# Nanobody mutations at the surface of sulfurtransferase TusB

How can a binder cover a surface where charged side chains sit right beside hydrophobic ones? Burying the former costs hydrogen bonds to water, while covering the latter calls for a close fit. This site on Pseudoalteromonas sulfurtransferase TusB poses both problems. All structures here are computed, and every effect on binding is a judgment drawn from a prediction model's rating of the interface, with nothing measured.

Target sequence: MSIGTIHIFSKPASYYNSLQIEQLLANNDVVLLTADACYDHATYRQLPAKGYMLSHCALARGIATDYGYTLIDDNEWVTLIDNAEKSITW

Starting nanobody: EVKLVESGGGLVQPGGSLRLSCAASGFTISSYVMGWYRQTPGKQRDLVALISTSGSLYYGDSVKGRFTISRDNTKNTVYLQMNSLKPEDTAVYYCAADDITDVAATYWGQGTQVTVSS

Structure prediction before any mutation:
């Protein structure tokens, strides 16, 4: 099943008002947490989408890892983008 | 049908070693992010080790230097070599596979018990 939109977050969910984000998610959308968004992984997990974290972002912040996210490196990030219909950086 | 079957768990004394195997069928492991996780009752599942599609390795802090993840593409199998085992390593160990090109494709094995006690 192809990926629709990859939604890329770099800040805690409070900066984005997470309720609006949920209304914009299609069934085949995915979420990628980067930078400080990784600290708020518990909030982002409530979104109805498959979730990823950049491994270097999560590990650098001491987030030791399995809250329902797949850790990916930069190569997998490129693969994810290449297989998505579009990406939105929030 | 995608299937992951873990094996190699058991009872071992502290300081001992075990090697877990995760045999995959229905897909080619080199195209997936492969990992080992562990869980004790009442706790969240912890990352033990990951091997990326490019071969990058990641370990949880508590196992780094003692555990080694590897894969054998010819046998379509992922391994976890566990050395210097401690009672704290007692858990059910799960193999996982994630196809990052398919939103529905995260797969888990049924788990294998590892018990470290004297």
């Amino acid at each position: 099943m192809s990926i629709g939109t990859i939604h890329i977050f770099s800040k805690p969910a409070s900066y984005y008002n997470s309720l609006q984000i949920e209304q914009l998610l299609a069934n085949n959308d995915v979420v990628l947490l980067t930078a400080d968004a990784c600290y708020d992984h518990a909030t982002y997990r409530q979104l109805p989408a498959k979730g990823y974290m950049l491994s270097h972002c999560a590990l650098a912040r001491g987030i030791a890892t399995d809250y329902g996210y797949t850790l990916i490196d930069d190569n997998e990030w490129v693969t994810l983008i290449d297989n998505a219909e579009k990406s939105i950086t929030w | 049908e995608v299937k992951l079957v873990e094996s190699g768990g058991g009872l071992v004394q502290p300081g001992g070693s075990l090697r877990l195997s995760c045999a995959a069928s229905g897909f080619t492991i080199s195209s997936y992010v492969m990992g080992w996780y562990r869980q004790t009752p009442g706790k969240q599942r912890d990352l033990v080790a990951l091997i990326s599609t490019s071969g990058s390795l990641y370990y949880g802090d508590s196992v780094k230097g003692r555990f080694t993840i590897s894969r054998d593409n010819t046998k379509n199998t992922v391994y976890l070599q566990m050395n210097s085992l401690k009672p704290e390593d007692t858990a059910v160990y799960y193999c996982a596979a994630d196809d990052i090109t398919d939103v529905a494709a995260t797969y888990w094995g049924q788990g294998t018990q590892v018990t470290v006690s004297s």

Numbering runs sequentially along each chain, without an antibody scheme. Each round mutates the template, meaning the best design so far. Mutations are always in the nanobody, whose binding loops are CDR1, CDR2 and CDR3.

1. What does Thr106Leu do in CDR3, where the threonine hydrogen-bonds to target Lys50? Predicted binding is stronger, and this variant becomes the template. Leu106 has no lasting contact, but binder Ile100 now reaches target Leu80, and binder Tyr58 reaches target Leu71 and the Ile63 backbone. Binder Val33 leaves target Glu76. The benefit may therefore be indirect.

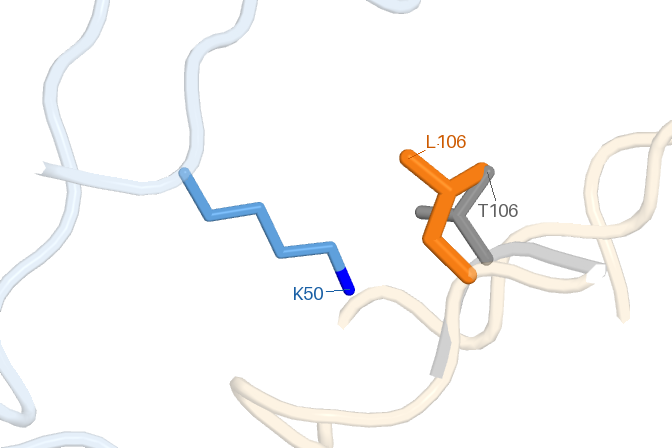
Thr106Leu near target Lys50, with the old side chain gray, the new one orange and target residues blue. Dashes in these pictures mark polar contacts in a single prediction; a bond that most other predictions lack is treated as absent in the text.

2. CDR3 Asp99 makes a backbone hydrogen bond to target Lys50, so how does Asp99Glu fare? It brings a large predicted loss, and the nanobody can no longer be placed reliably. Since the charge is retained, aspartate's shorter reach may matter for shaping the loop.

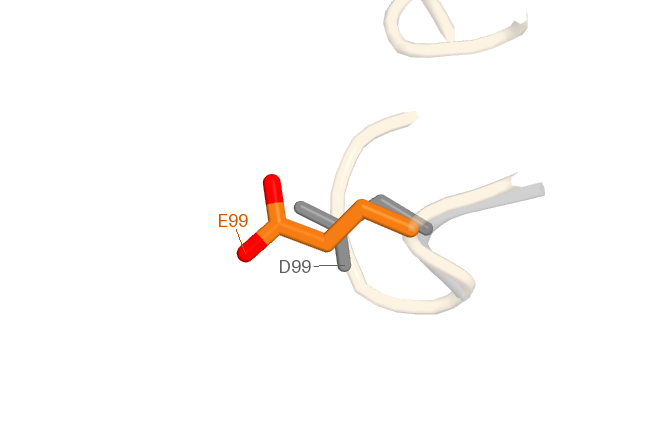
Asp99Glu, with no target residue close enough to draw.

3. CDR2 Thr53 hydrogen-bonds to target Glu76. In CDR3, Asp98 forms a salt bridge with target Lys50 and bonds to target Thr70, while Ala105 grazes that lysine. What follows from Thr53His, Asp98Leu and Ala105Gln? Predicted binding is much weaker, with no dependable arrangement of the complex. Losing the charge pair could contribute, but the mutations cannot be separated.

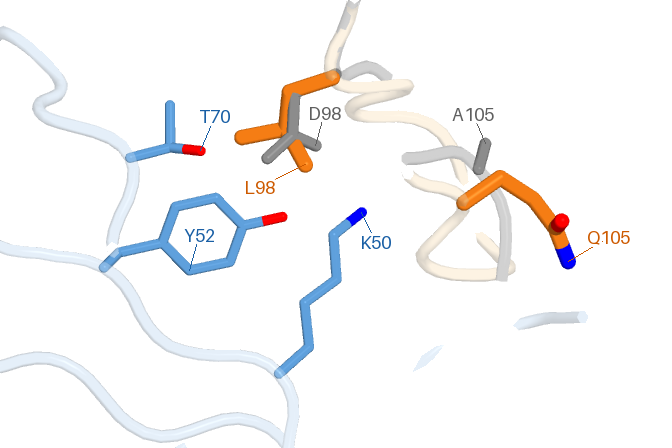
Asp98Leu and Ala105Gln laid onto the template's pose, by target Lys50, Tyr52 and Thr70.

4. CDR2 Ser54 hydrogen-bonds to target Asp73, binder Asp99 bonds through backbone to target Lys50, and CDR3 Val103 rests against target Met1, Ile3 and Asn28. How do Ser54Arg, Asp99Tyr and Val103Asp perform together? The calculation strongly disfavors them and leaves the binding geometry uncertain. A charge beside hydrophobic groups and a disturbed CDR3 are both possible causes.

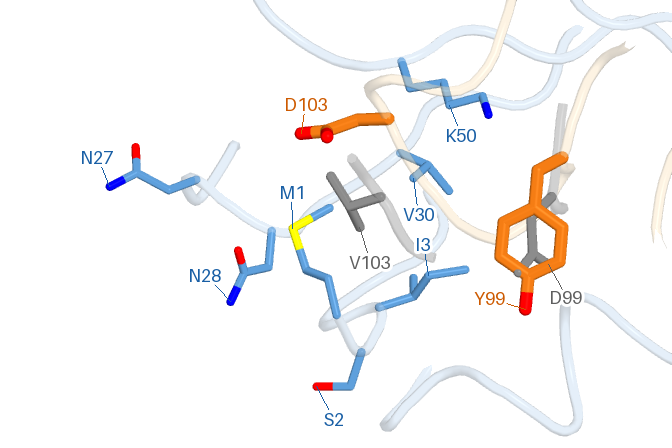
Val103Asp and Asp99Tyr, with target Met1, Ile3, Asn28 and Lys50.

5. What about Leu50Arg, Ser54Arg and Asp99Leu, at positions that contact target Leu71, Asp73 and Lys50, respectively? The variant underperforms in silico. In CDR2, Arg50 forms a salt bridge with target Asp66 and lies against Thr70 and Leu71. Binder Arg54 touches target Asn75 but lacks the Asp73 bond, and binder Leu99 only brushes target Lys50. The lost hydrogen bonds may outweigh the new charge pair.

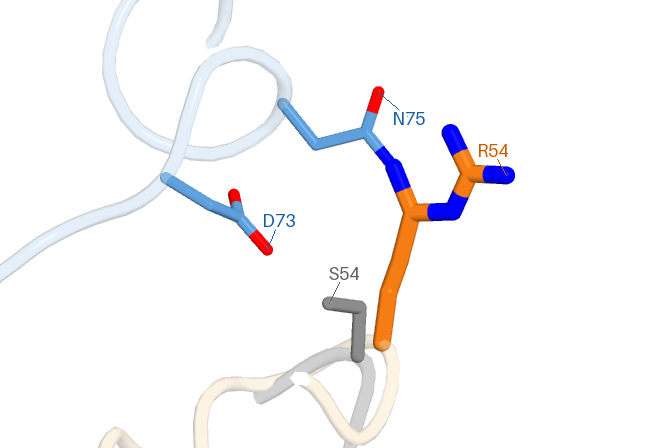
Ser54Arg beside target Asp73 and Asn75.

6. CDR2 Ser52 hydrogen-bonds to target Asp73; what comes of Ser52Asn? Predicted binding is essentially unchanged, so the template stays. The amide bonds to both Asp73 and Glu76 of the target, while binder Tyr58 trades target Ile63 and Leu71 for a bond to Ser55. These shifts may cancel.

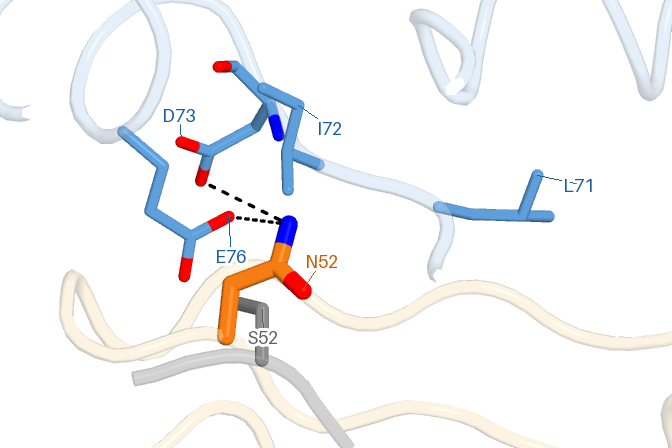
Ser52Asn with target Leu71, Ile72, Asp73 and Glu76.

7. How does the calculation treat Asp99Trp, which puts an indole on the residue whose backbone bonds to target Lys50? Predicted binding is sharply reduced, and no trustworthy complex emerges. As with glutamate, the cause may lie in loop shape, since the original contact does not involve the side chain.

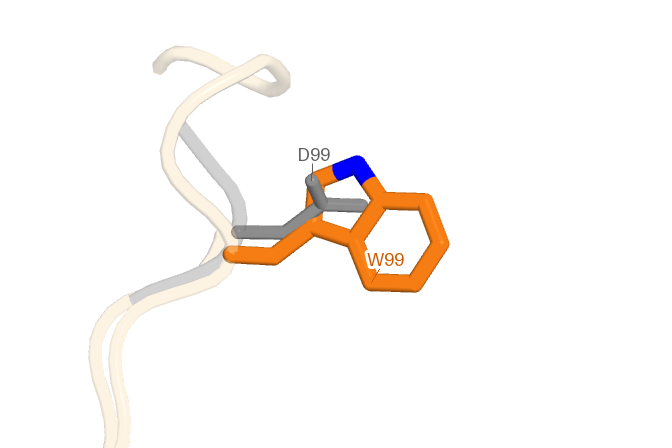
Asp99Trp, with no target residue within drawing distance.

8. CDR2 Tyr58 lies against target Leu59 and Leu71 and bonds to the Ile63 backbone. What is the effect of Tyr58Arg? It roughly ties with the template in silico and is not kept. Arginine retains the Ile63 and Leu71 contacts and exchanges Leu59 for a hydrogen bond to target Ser55. Its long stem and polar tip apparently stand in for tyrosine.

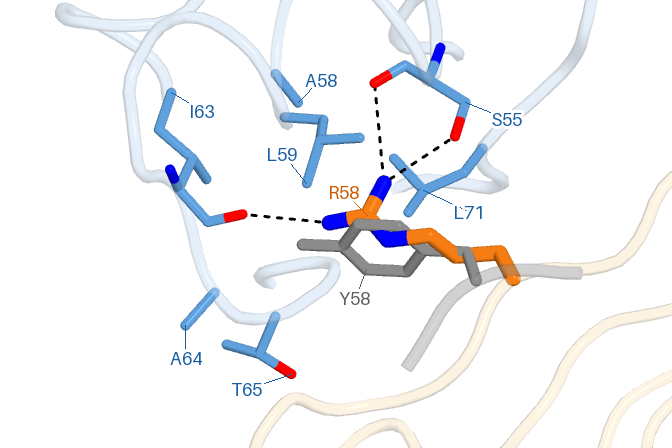
Tyr58Arg among target Ser55, Leu59, Ile63 and Leu71.

9. CDR2 Ser56 hydrogen-bonds to target Asp73, CDR3 Thr101 touches target Asn83, and neighboring Asp102 bonds to target Met1 and Lys50. Where do Ser56Tyr, Thr101Arg and Asp102Glu lead? They give a predicted loss, with the nanobody's placement unresolved. Each replacement is larger, so crowding is plausible, though no single mutation can be blamed.

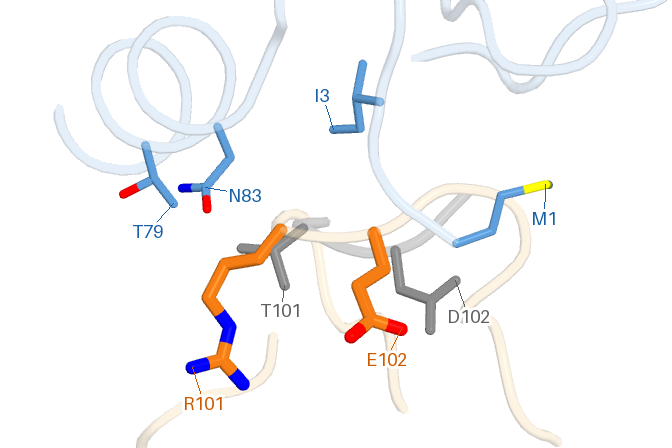
Thr101Arg and Asp102Glu near target Met1, Ile3, Thr79 and Asn83.

10. What happens when Leu50Phe replaces the CDR2 leucine resting on target Leu71? Predicted binding stays about level, and the template keeps leucine. The ring touches target Ser55 as well as Leu71, and binder Val33 regains target Glu76, but binder Tyr58 loses target Ile63 and Leu71. Packing seems merely to be redistributed.

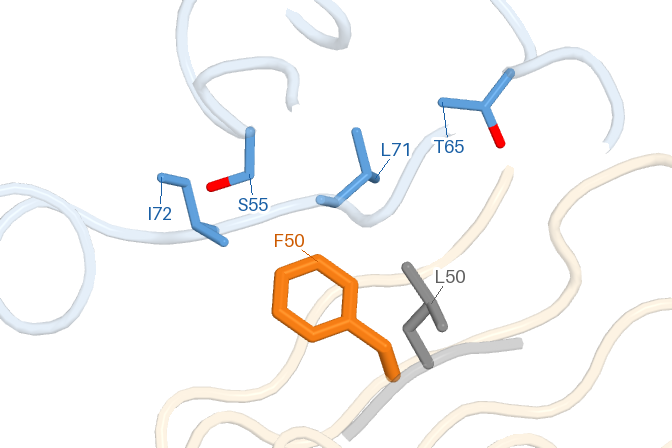
Leu50Phe with target Ser55, Thr65, Leu71 and Ile72.

11. CDR1 Ser30 has no persistent contact with the target; how does Ser30Gly compare? The calculation shows no clear preference, and serine stays. Glycine makes no lasting contact either, which probably explains the indifference.

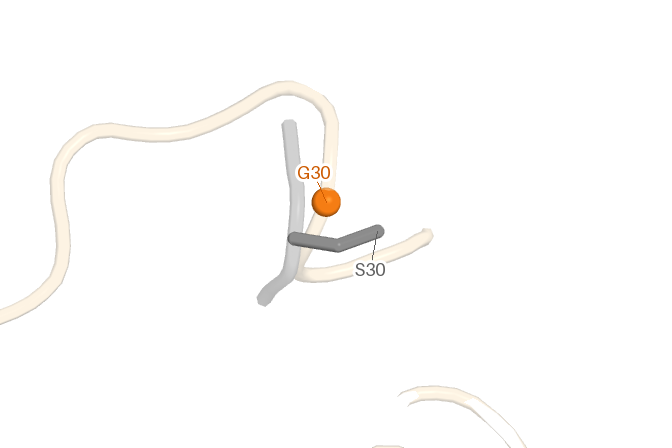
Ser30Gly, with no target residue near enough to show.

12. Binder Val103 shares a backbone hydrogen bond with target Met1 and nestles against Met1, Ile3 and Asn28. What does Val103Glu do? Predicted binding is far weaker, and the model finds no convincing docking arrangement. A carboxylate would probably shed water at this partly hydrophobic patch without finding adequate partners.

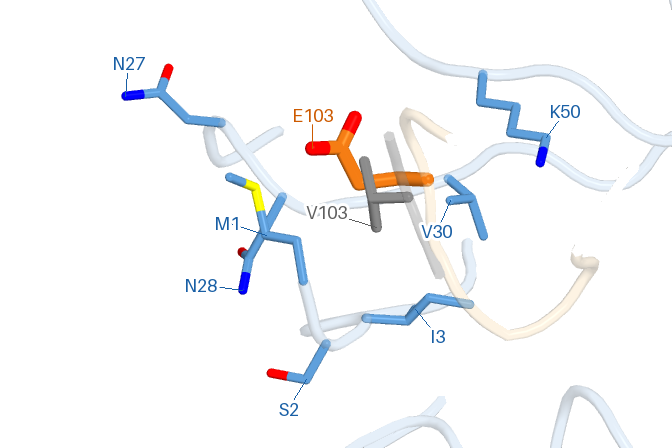
Val103Glu beside target Met1, Ile3, Asn28 and Val30.

13. CDR1 Val33 touches target Thr70, binder Thr53 bonds to target Glu76, and binder Asp102 bonds to target Met1 and Lys50. How do Val33Tyr, Thr53Arg and Asp102Met fare? They underperform badly in silico, leaving contacts too uncertain to read. Added bulk or lost hydrogen bonds could be responsible, even though arginine complements the glutamate's charge.

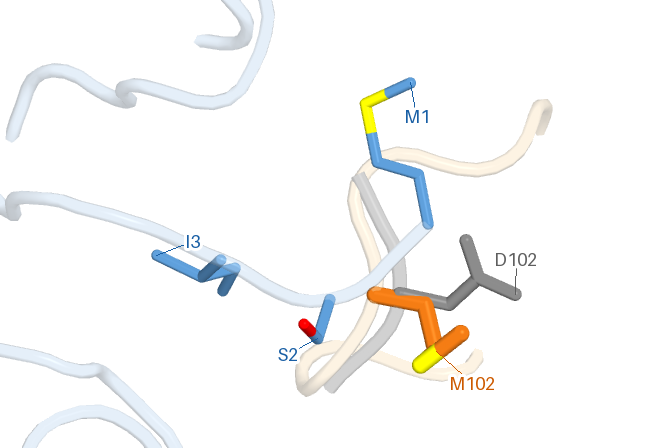
Asp102Met near target Met1, Ser2 and Ile3.

14. What results from Thr101Ala, which shortens the CDR3 residue lying against target Asn83? Predicted binding is reduced. Alanine still touches Asn83 and binder Val33 picks up target Glu76, but binder Ile100 loses target Leu80 and binder Tyr58 loses its bond to target Ile63. Threonine may help position its neighbor in the loop.

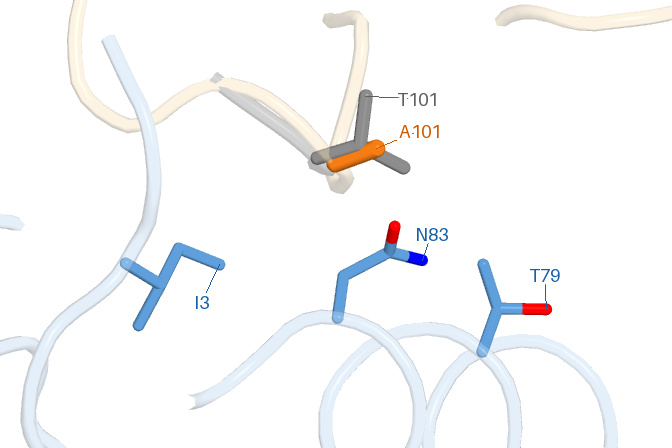
Thr101Ala with target Ile3, Thr79 and Asn83.

15. CDR3 Ile100 sits among target Tyr52, Glu76, Thr79 and Leu80. Binder Val33 meets target Thr70, and binder Val103 meets target Met1, Ile3 and Asn28. What do Val33Tyr, Ile100Leu and Val103Pro produce? The predicted loss is large, with no reliable binding mode. Proline lacks a backbone NH and restricts the loop, so it might disrupt pairing with Met1, but its share is not isolated.

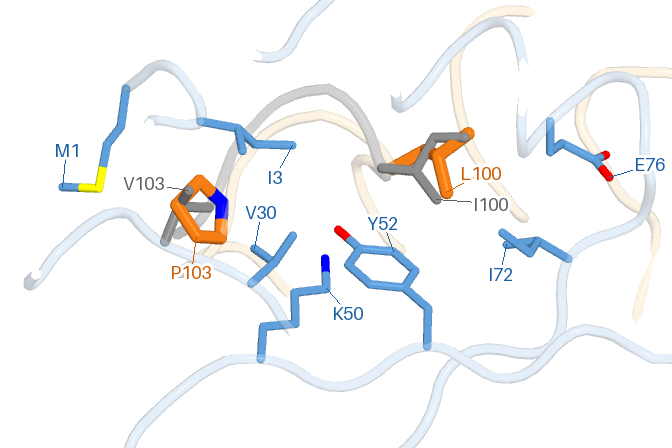
Ile100Leu and Val103Pro near target Met1, Ile3, Tyr52 and Glu76.

16. CDR3 Ala104 makes no consistent target contact; what does Ala104Ser change? Predicted binding is improved, and the mutation joins the template. Serine only skims target Met1, but binder framework residue Arg45 gains a backbone bond with target Asp66. Binder Tyr58 swaps target Ile63 and Leu71 for a bond to Ser55. The local contacts do not explain the gain, which may reflect a shift in seating.

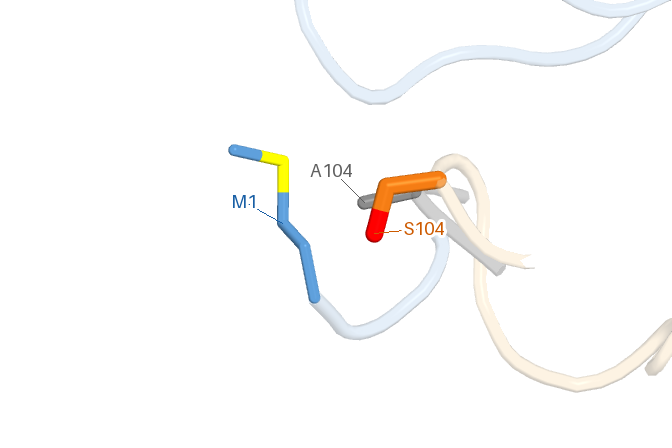
Ala104Ser beside target Met1.

17. How does Ile100Leu perform alone, where isoleucine meets target Tyr52 on a strand and Glu76, Thr79 and Leu80 on a helix? It is disfavored by the calculation. Leucine touches the same residues, though binder Ser54 loses its hold on target Asn75. Isoleucine's branching near the backbone may give a fit that its isomer cannot match.

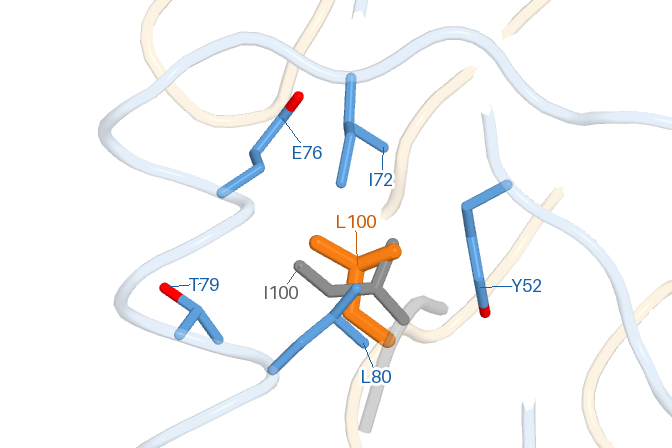
Ile100Leu among target Tyr52, Ile72, Glu76, Thr79 and Leu80.

18. Binder Leu50 touches target Leu71, binder Tyr58 contacts target Ser55 and Leu59, and binder Val103 covers target Met1, Ile3 and Asn28. What comes of Leu50Ile, Tyr58Ile and Val103Trp? The variant outperforms the template by a wide margin in silico and replaces it. Binder Ile50 keeps target Leu71, binder Ile58 touches target Ser55 without tyrosine's hydrogen bond, and Trp103 retains valine's partners and backbone bond. Binder Arg45 also settles against target Asp66. The indole may cover the target's N-terminal patch more fully, but credit belongs to the combination.

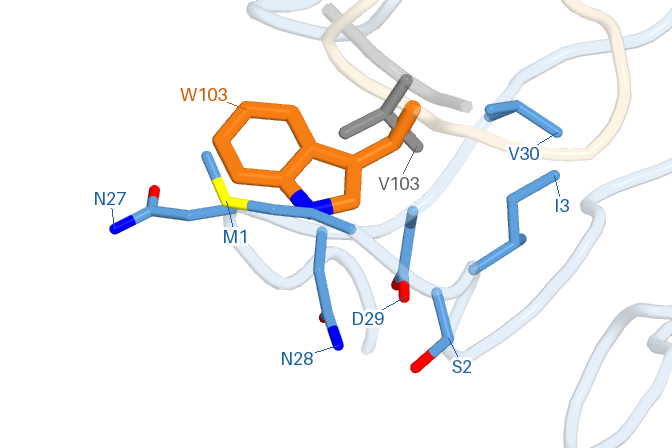
Val103Trp with target Met1, Ile3, Asn28 and Val30.

19. Binder Ser52 bonds to target Asp73, binder Asp98 engages target Lys50, Tyr52 and Thr70, and binder Thr101 touches target Asn83. How do Ser52Ile, Asp98Glu and Thr101Ala turn out? Predicted binding is much weaker, and the complex is poorly defined. Thr101Ala is unfavorable alone on an earlier template, and removing the serine hydroxyl and lengthening the acid may add to that cost.

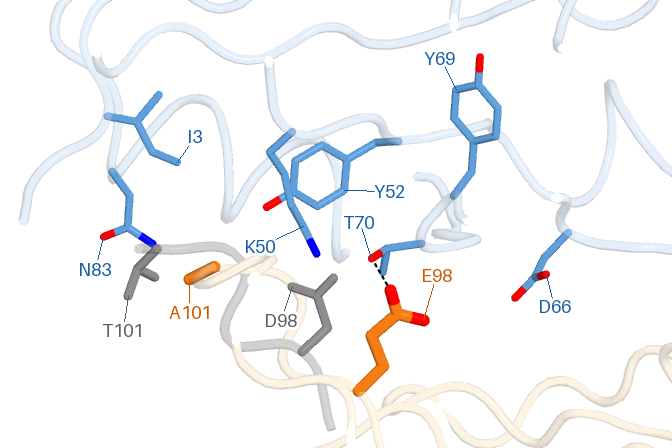
Asp98Glu and Thr101Ala near target Lys50, Tyr52, Thr70 and Asn83.

The best design overall is that of round 18, carrying Leu50Ile, Tyr58Ile, Val103Trp, Ala104Ser and Thr106Leu. Its predicted binding is far stronger than the starting nanobody's, and its interface is modelled with confidence.

Final sequence: EVKLVESGGGLVQPGGSLRLSCAASGFTISSYVMGWYRQTPGKQRDLVAIISTSGSLIYGDSVKGRFTISRDNTKNTVYLQMNSLKPEDTAVYYCAADDITDWSALYWGQGTQVTVSS

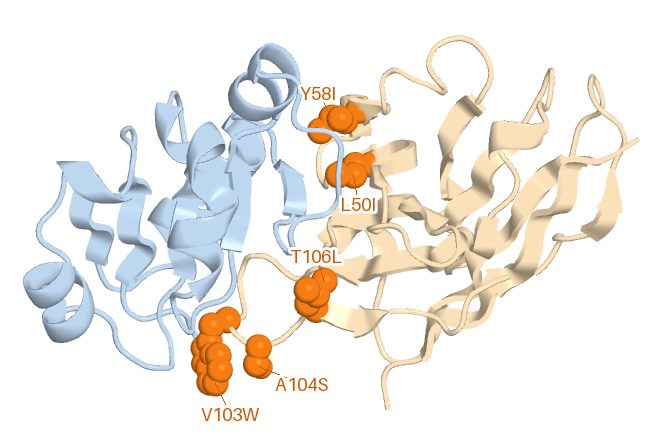
The whole final complex, with the target pale blue, the binder pale orange and side chains that differ from the start as orange spheres.

Against TusB, the predictions favor short polar side chains at the charged groups and well-fitted hydrophobic ones nearby. In CDR2, Ser52, Ser54 and Ser56 hydrogen-bond to target Asp73, and Thr53 to target Glu76, with asparagine tolerated at binder position 52. In CDR3, Asp98 pairs with target Lys50 and Asp102 bonds to the backbone of target Met1. Most of these residues change only in combinations, so their individual importance is inferred. The framework adds contacts along the target loop from Ala64 to Tyr67.

Single mutations support Asp99 over glutamate or tryptophan, Ile100 over leucine and Thr101 over alanine. Binder position 103 appears to suit a hydrophobic residue against target Met1 and Ile3, with tryptophan favored alongside isoleucines at the more permissive binder positions 50 and 58. Ser104 and Leu106 are favored too, probably indirectly. The predictions argue against an acid at position 103, against combinations that load bulky residues onto the small polar CDR2 positions, and against assuming that a conservative mutation in CDR3 is harmless.